Client: My target is a plasmid pRiA4b Orf3-like domain-containing protein from the FCB group: MDRQIYQIQVALKNFKPKIWRRILVPSNLLLSDFHKIIQTSMGWTNSHLHQFIKDQTYYTVRMKDDDMWEDMNSVDYKKMKIFDLLSVEKGKIIYEYDFGDGWEHEIILEKILPVDKKLKYPICLAGKMNCPPEDCGGVWGYAEMIEILKQPKHKEYENIIEWLGDELDPEYFDKEEVNEYLQTKDYGCISLF

The starting minibinder is: MTKEEIEERIEEVEELARELHRELKEFAEENGTDSEEYFKLRRKVSGAIRKLLKEYRALLRKL

The two are predicted to dock like this:
């Protein structure tokens, strides 16, 4: 009875053209499940730490060996659900992934919908642009990489191709592929921790 | 591949990915994260993990 469906846009900040996904998720999922769904929908590899940010409060996963020097403005989100951070249409939070490269995502609750029993959630409805490769140096590094990839004679071109293992298409996005992953164990996320 | 073979390979891929992540974490703890050596290792590890994730997801589809 308390379960609603959230239509959510996830968009990478500070980069053009906009890299984004639109997903349907049950509002009562744990934030840890939401994290996995975001990772797979965007195309991230879940190989770095993440956090949610709302109203200057940081929501993180606390490890057993957590440093006592953590900011007192942080909360362990282990038992928290999506509706704890997003409860009204047009509500917004930040999802930060990889504190070194600083991938910030704006998350917007676009619509609150009733459950459709004919659908199997979560569902990716739409998206545009490819996810940046992990560890490419943030939005600035990605922009530079894209420019180098337009210049096959650039001295770094072959090193980048070798590191990627294939050519990068910055416009690639396959909704059906994402939806196949979302239907697998842990939403297609691998556990590295 | 049989279902059992797929499940075994999934576990191998998970362990390989965790070993790579552990190697990077240990380097960072010993040497910090501000060196060119760290950034080279980080990129090497992330490239390898990206390849492992592609295999992981392909295996999951076969179950």
């Amino acid at each position: 009875m308390d379960r609603q469906i959230y239509q959510i846009q996830v968009a990478l900040k500070n980069f053009k053209p906009k890299i984004w996904r639109r997903i349907l998720v049950p509002s009562n999922l744990l934030l840890s499940d939401f994290h996995k769904i975001i990772q797979t929908s965007m195309g991230w590899t879940n190989s770095h730490l993440h956090q949610f940010i709302k109203d200057q409060t940081y929501y993180t996963v606390r490890m057993k060996d957590d440093d006592m020097w953590e900011d007192m403005n942080s909360v362990d989100y282990k038992k928290m659900k999506i509706f704890d951070l997003l409860s009204v249409e047009k509500g917004k939070i930040i999802y930060e992934y990889d504190f070194g490269d600083g991938w910030e995502h704006e998350i917007i609750l676009e619509k609150i919908l009733p459950v459709d029993k004919k659908l199997k959630y979560p569902i990716c409805l739409a998206g545009k642009m490819n996810c940046p490769p992990e560890d490419c140096g943030g939005v600035w590094g990605y922009a530079e990489m894209i420019e180098i990839l337009k210049q096959p004679k650039h001295k770094e071109y072959e090193n980048i191709i070798e590191w990627l293992g294939d050519e990068l298409d910055p416009e690639y996005f396959d909704k059906e592929e994402v939806n196949e992953y979302l239907q697998t164990k842990d939403y297609g996320c691998i556990s590295l921790f | 591949m049989t279902k059992e073979e797929i499940e075994e390979r999934i576990e191998e891929v998970e362990e390989l990915a965790r070993e790579l992540h552990r190697e990077l974490k240990e380097f960072a703890e010993e040497n910090g994260t501000d060196s060119e050596e760290y950034f080279k290792l980080r990129r090497k590890v992330s490239g390898a993990i990206r390849k492992l994730l592609k295999e992981y997801r392909a295996l999951l589809r076969k179950l």

How does it sit?

Consultant: Its second helix runs from target D135 and W163, past T45, to Y181. Its first helix meets the target's tail around I190 and L192. All structures and binding changes here are computed, with no measurement to confirm them.

Client: The first trial edits the binder, R to K at position 42 and R to M at position 50. R42 forms salt bridges with target D98, D101 and D135; R50 hydrogen-bonds to target W163's backbone and touches L164. Tighter or looser?

Consultant: Neither, really, by prediction, so the start stays. K42 only rests against target D135, and M50 against P133 and W163. Nonpolar contact may offset the lost polar bonds.

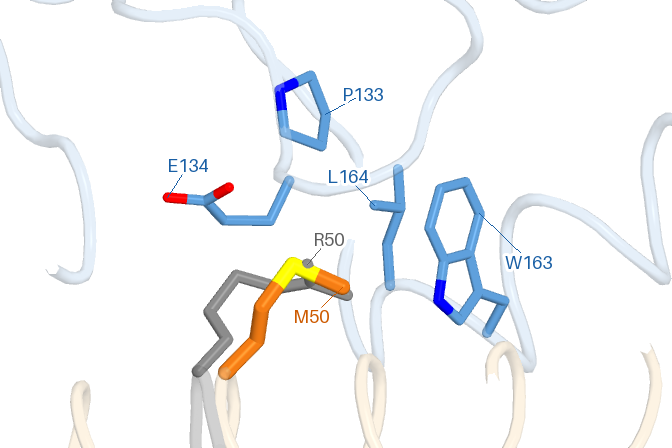
R to M at position 50 near target P133, W163 and L164, with the old side chain gray, the new orange and target residues blue. Dashes in these pictures mark polar contacts in a single prediction; some don't hold up in repeat predictions, and the text doesn't count them.

Client: Suppose it acquires L to P at position 53 and R to D at position 61. L53 touches target T45 and I190; R61 pairs with target E177 and E180 and bonds to Y181. Which way would binding move?

Consultant: Sharply downward, most likely; no reliable placement emerges. Proline probably disrupts the helix, and aspartate would face an acidic patch.

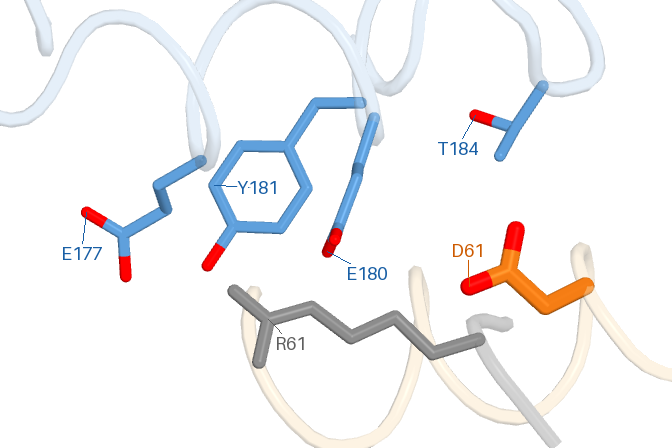
R to D at position 61, near target E177, E180 and Y181.

Client: Take H to G at position 21, R to K at position 57 and L to W at position 60. H21 touches target L192 and F193, R57 bonds to target T40 and G188, and L60 meets target T184. Where do they push binding?

Consultant: Far downward in the prediction, leaving the pose uncertain. Lost packing, lost hydrogen bonds or tryptophan's bulk could each contribute.

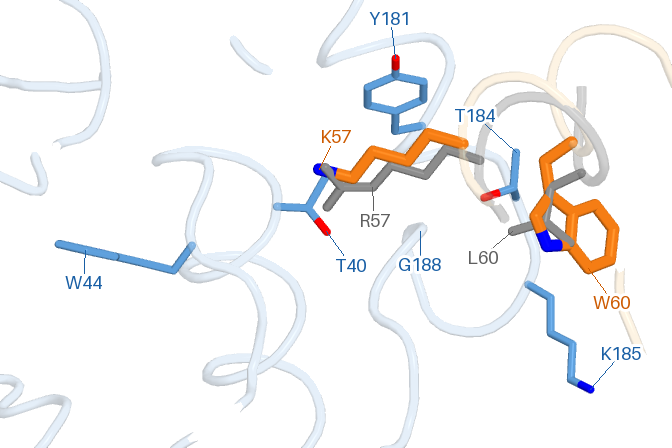
R to K at position 57 and L to W at position 60, near target T40, T184 and G188.

Client: Tighter or looser after E to V at position 14, R to Q at position 18 and A to G at position 48? E14 pairs with target K185 and touches I190, R18 bonds to target S191's backbone, and A48 has no lasting contact.

Consultant: Neither, as modelled, so the start stays. V14 still touches target I190 and Q18 keeps the backbone bond, suggesting neither charge is essential.

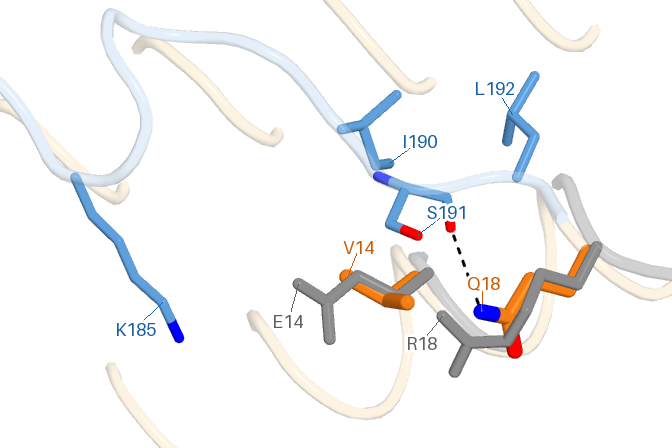
E to V at position 14 and R to Q at position 18, near target K185, I190 and S191.

Client: What if it acquires G to A at position 47 and R to M at position 50? G47 grazes target W163, whose backbone R50 bonds to.

Consultant: Binding most likely moves upward, and both edits carry forward. M50 lies against target T45, while A47 still only grazes W163. Alanine may steady the helix, though neither edit is isolated.

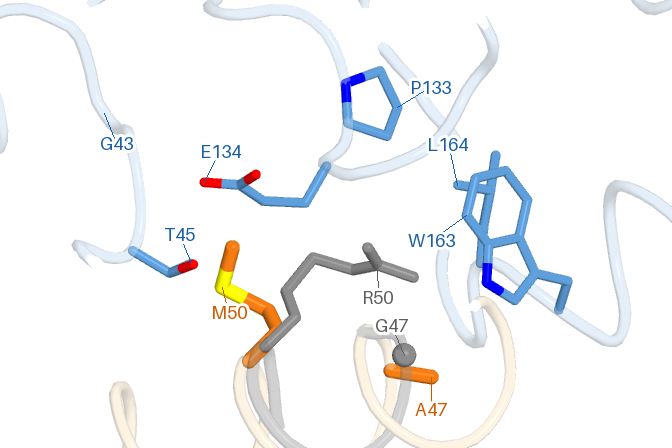
G to A at position 47 and R to M at position 50, near target T45 and W163.

Client: In which direction do R to K at position 42 and S to G at position 46 push the best design so far? R42 pairs with target D98 and D135; S46 hydrogen-bonds to D135.

Consultant: Downward, by prediction. K42 keeps only the bridge to target D135, and G46 hardly reaches it. Lysine was tolerated earlier, so I suspect the missing serine hydroxyl.

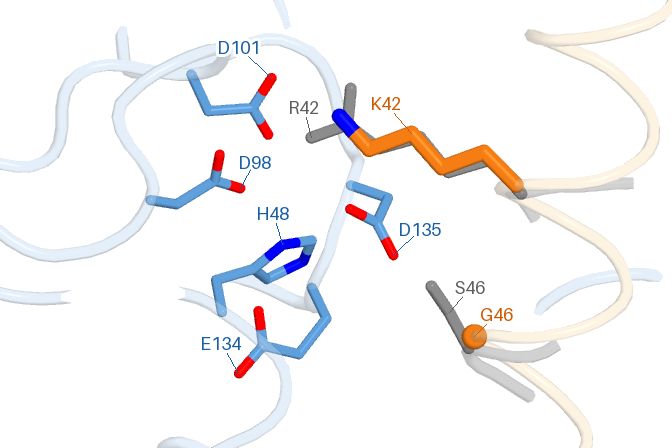
R to K at position 42 and S to G at position 46, near target D98 and D135.

Client: Tighter or looser after E to D at position 14 and Y to F at position 56? E14 pairs with target K185; Y56 bonds to target C189's backbone and touches I190.

Consultant: Much looser, as computed. The shorter D14 loses its bridge, and F56 stays against the tail without a hydrogen bond. Valine also lacked that bridge without evident harm, so the tyrosine hydroxyl may matter.

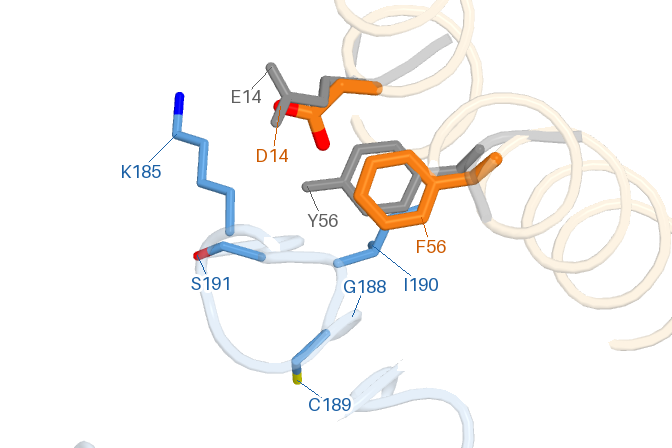
E to D at position 14 and Y to F at position 56, near target K185, C189 and I190.

Client: Imagine H to V at position 21 and R to K at position 57. H21 touches target L192 and F193; R57 bonds to target T40 and G188 and lies against Y181. Which way would binding move?

Consultant: Downward, most likely. V21 keeps its neighbors, but K57 retains only target Y181. Lysine probably cannot reproduce arginine's branched hydrogen bonding.

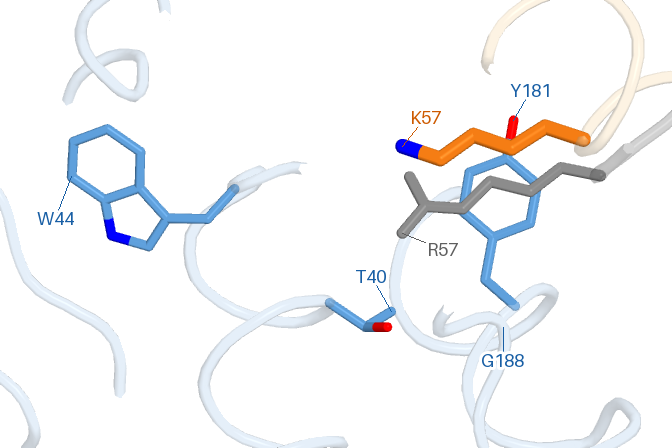
R to K at position 57, near target T40, Y181 and G188.

Client: Where do R to K at position 18, R to F at position 42 and R to L at position 57 push binding? These arginines engage target S191, D98 and D135, and T40 and G188, respectively.

Consultant: Steeply downward by prediction, with no dependable pose. Plausibly, the nonpolar replacements leave polar target groups without partners.

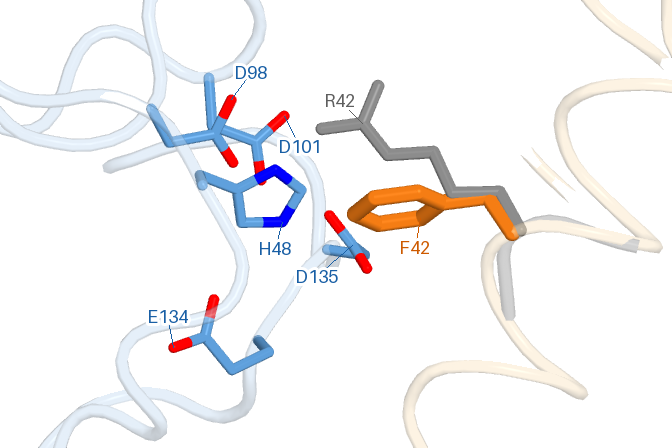
R to F at position 42 near target D98 and D135, with the variant overlaid on the earlier pose.

Client: Tighter or looser after K to E at position 54 and R to Q at position 61? K54 brushes target D166; R61 pairs with target E177 and E180.

Consultant: Far looser in the model, and the binder sits differently. E54 bonds to target H48 near the like-charged D98, while Q61 loses steady contact. Shedding positive charge probably suits this acidic surface poorly.

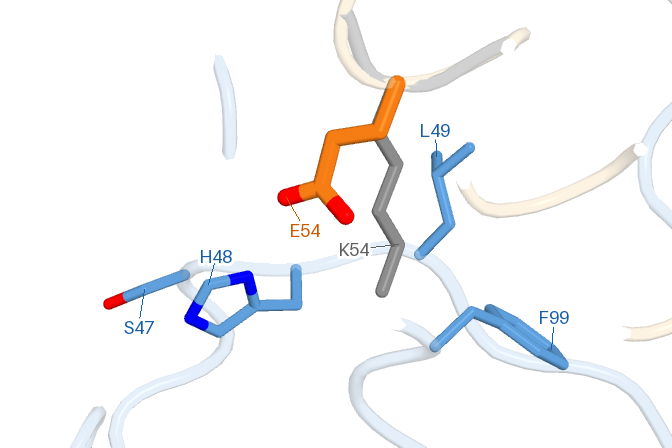
K to E at position 54 near target H48 and L49, with the old binder overlaid on the new pose.

Client: Suppose the best design so far acquires E to V at position 14 and R to K at position 42. E14 pairs with target K185, and R42 with target D98 and D135. Which way?

Consultant: Upward, most likely, and both carry forward. V14 meets target I190, a plausible hydrophobic match, and K42 bridges to D135. Each appeared earlier without a gain, so credit is uncertain.

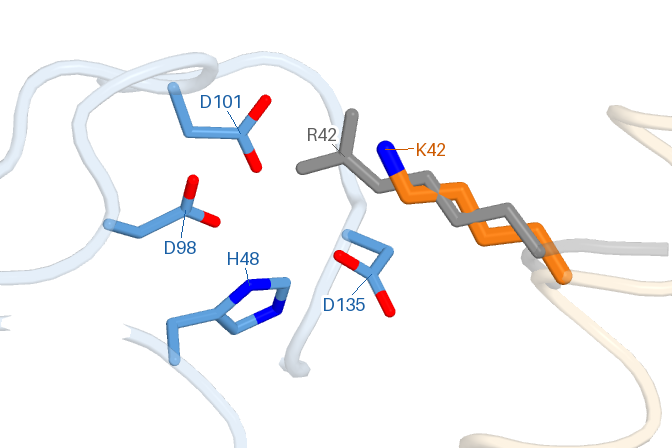
R to K at position 42, near target D98, D101 and D135.

Client: In which direction do R to Q at position 18 and M to R at position 50 push binding? R18 bonds to target S191's backbone; M50 touches target T45.

Consultant: Downward, as predicted. Q18 keeps that bond and R50 bonds to target W163's backbone. However, binder R57 trades its bonds to target T40 and G188 for W44, which may explain the drop.

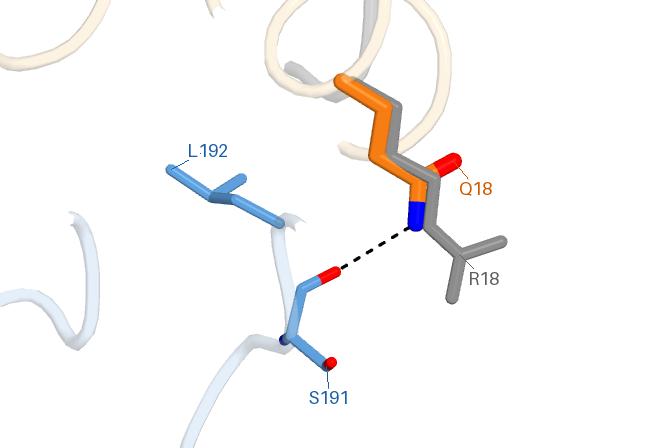
R to Q at position 18, near target S191 and L192.

Client: Tighter or looser after K to R at position 42 and R to F at position 43? K42 pairs with target D135; R43 bonds to that residue's backbone and lies against W163.

Consultant: Looser, by computation. R42 adds a bridge to target D101, and F43 nestles among P133, M145, W163 and L164. Position 43 loses its hydrogen bonds, which perhaps outweighs the added packing.

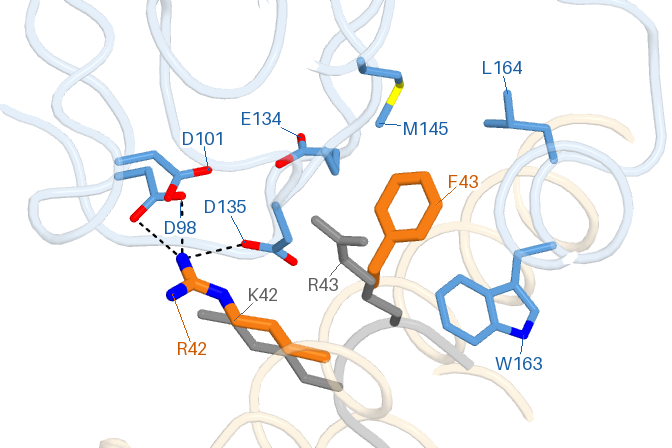
K to R at position 42 and R to F at position 43, near target D135, M145 and W163.

Client: Imagine A to S at position 17, K to S at position 42 and L to A at position 53. A17 skims target L192, K42 pairs with target D135, and L53 touches target T45 and I190. Which way would binding move?

Consultant: Downward, most likely. S17 stays peripheral, S42 loses the bridge, and A53 loses target I190. Both shortened side chains probably reach too little.

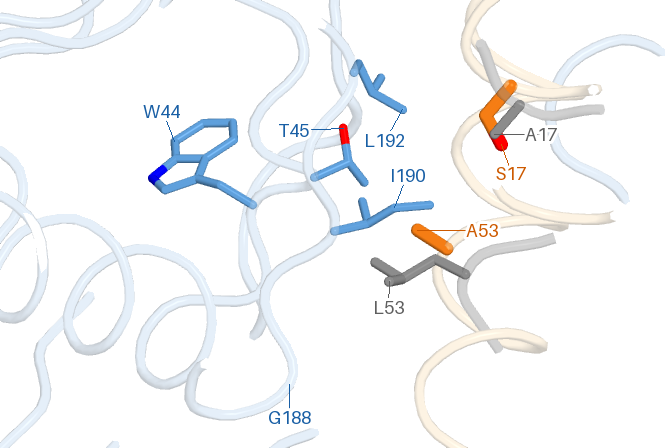
A to S at position 17 and L to A at position 53, near target T45, I190 and L192.

Client: Where do M to R at position 50, L to V at position 53 and A to E at position 58 push binding? M50 touches target T45, L53 touches T45 and I190, and A58 has no regular partner.

Consultant: Upward in the prediction; all three carry forward. R50 bonds to target W163's backbone, V53 keeps both neighbors, and E58 bonds to Y181 despite the nearby acidic E177. Binder R57 adds a bond to target W44 while keeping its others, so the combination may simply seat better.

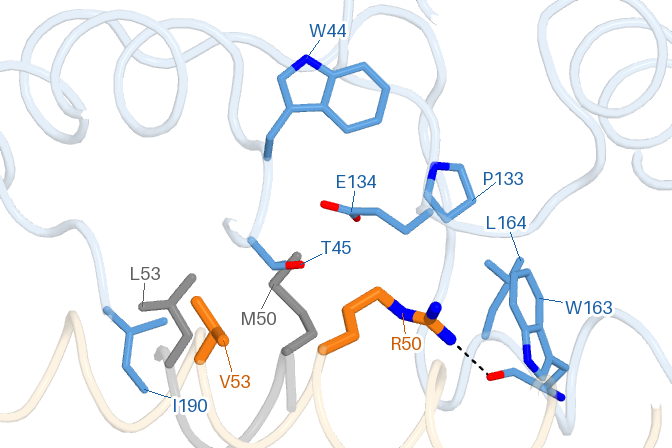
M to R at position 50 and L to V at position 53, near target T45, W163 and I190.

Client: Tighter or looser after S to G at position 46 and V to S at position 53? S46 bonds to target E134 and D135; V53 touches target T45 and I190.

Consultant: Looser, as modelled. G46 loses those bonds and S53 loses target I190, echoing earlier losses at both positions.

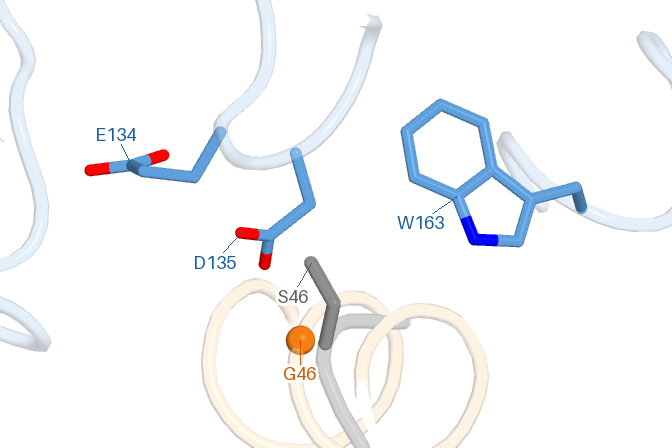
S to G at position 46, near target E134 and D135.

Client: Suppose it acquires H to M at position 21 and R to Y at position 61. H21 touches target F193; R61 pairs with target E180 and touches Y181. Which way?

Consultant: Probably nowhere; predicted binding stays flat, so neither edit is kept. M21 adds target S47 and L192, perhaps offsetting the salt bridge lost as Y61 merely rests against E180.

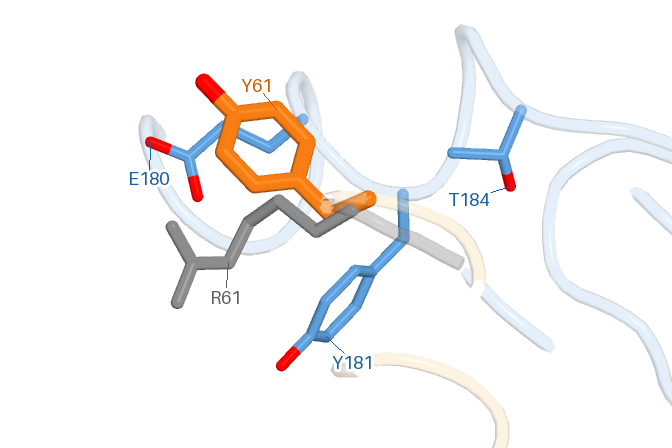
R to Y at position 61, near target E180 and Y181.

Client: Which design is best overall?

Consultant: The one with V14, K42, A47, V53 and E58, and with R50 restored. It is predicted to bind far better than the start, with a confidently modelled interface: MTKEEIEERIEEVVELARELHRELKEFAEENGTDSEEYFKLKRKVSAAIRKLVKEYRELLRKL

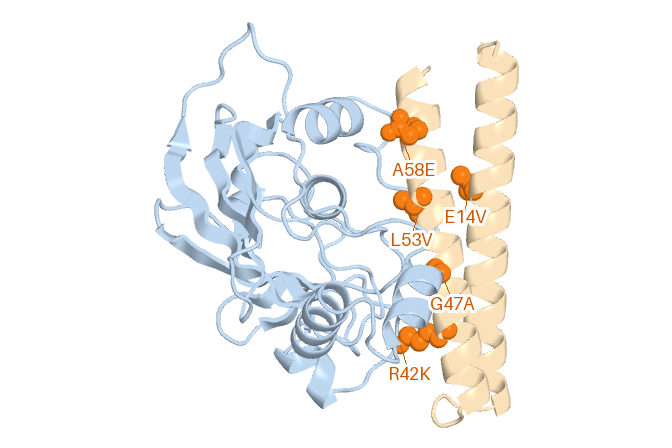
The final complex, target pale blue and binder pale orange, with side chains differing from the start as orange spheres.

Client: What does this target want from a binder?

Consultant: The predictions favor a positive residue at binder position 42 and serine at 46 for target D135, and arginine at 43 beside W163. Target I190 suits valine at 14, valine or leucine at 53, and tyrosine at 56. Arginine at 57 links target T40, W44 and G188, and arginine at 61 complements E180, although tyrosine passed there alongside M21. Position 50 takes arginine or methionine, depending on context.

Since edits came in groups, individual roles remain inferences. The predictions disfavor proline in the second helix, glycine at 46, tiny side chains at 53, replacing R57, and acids at 54 or 61.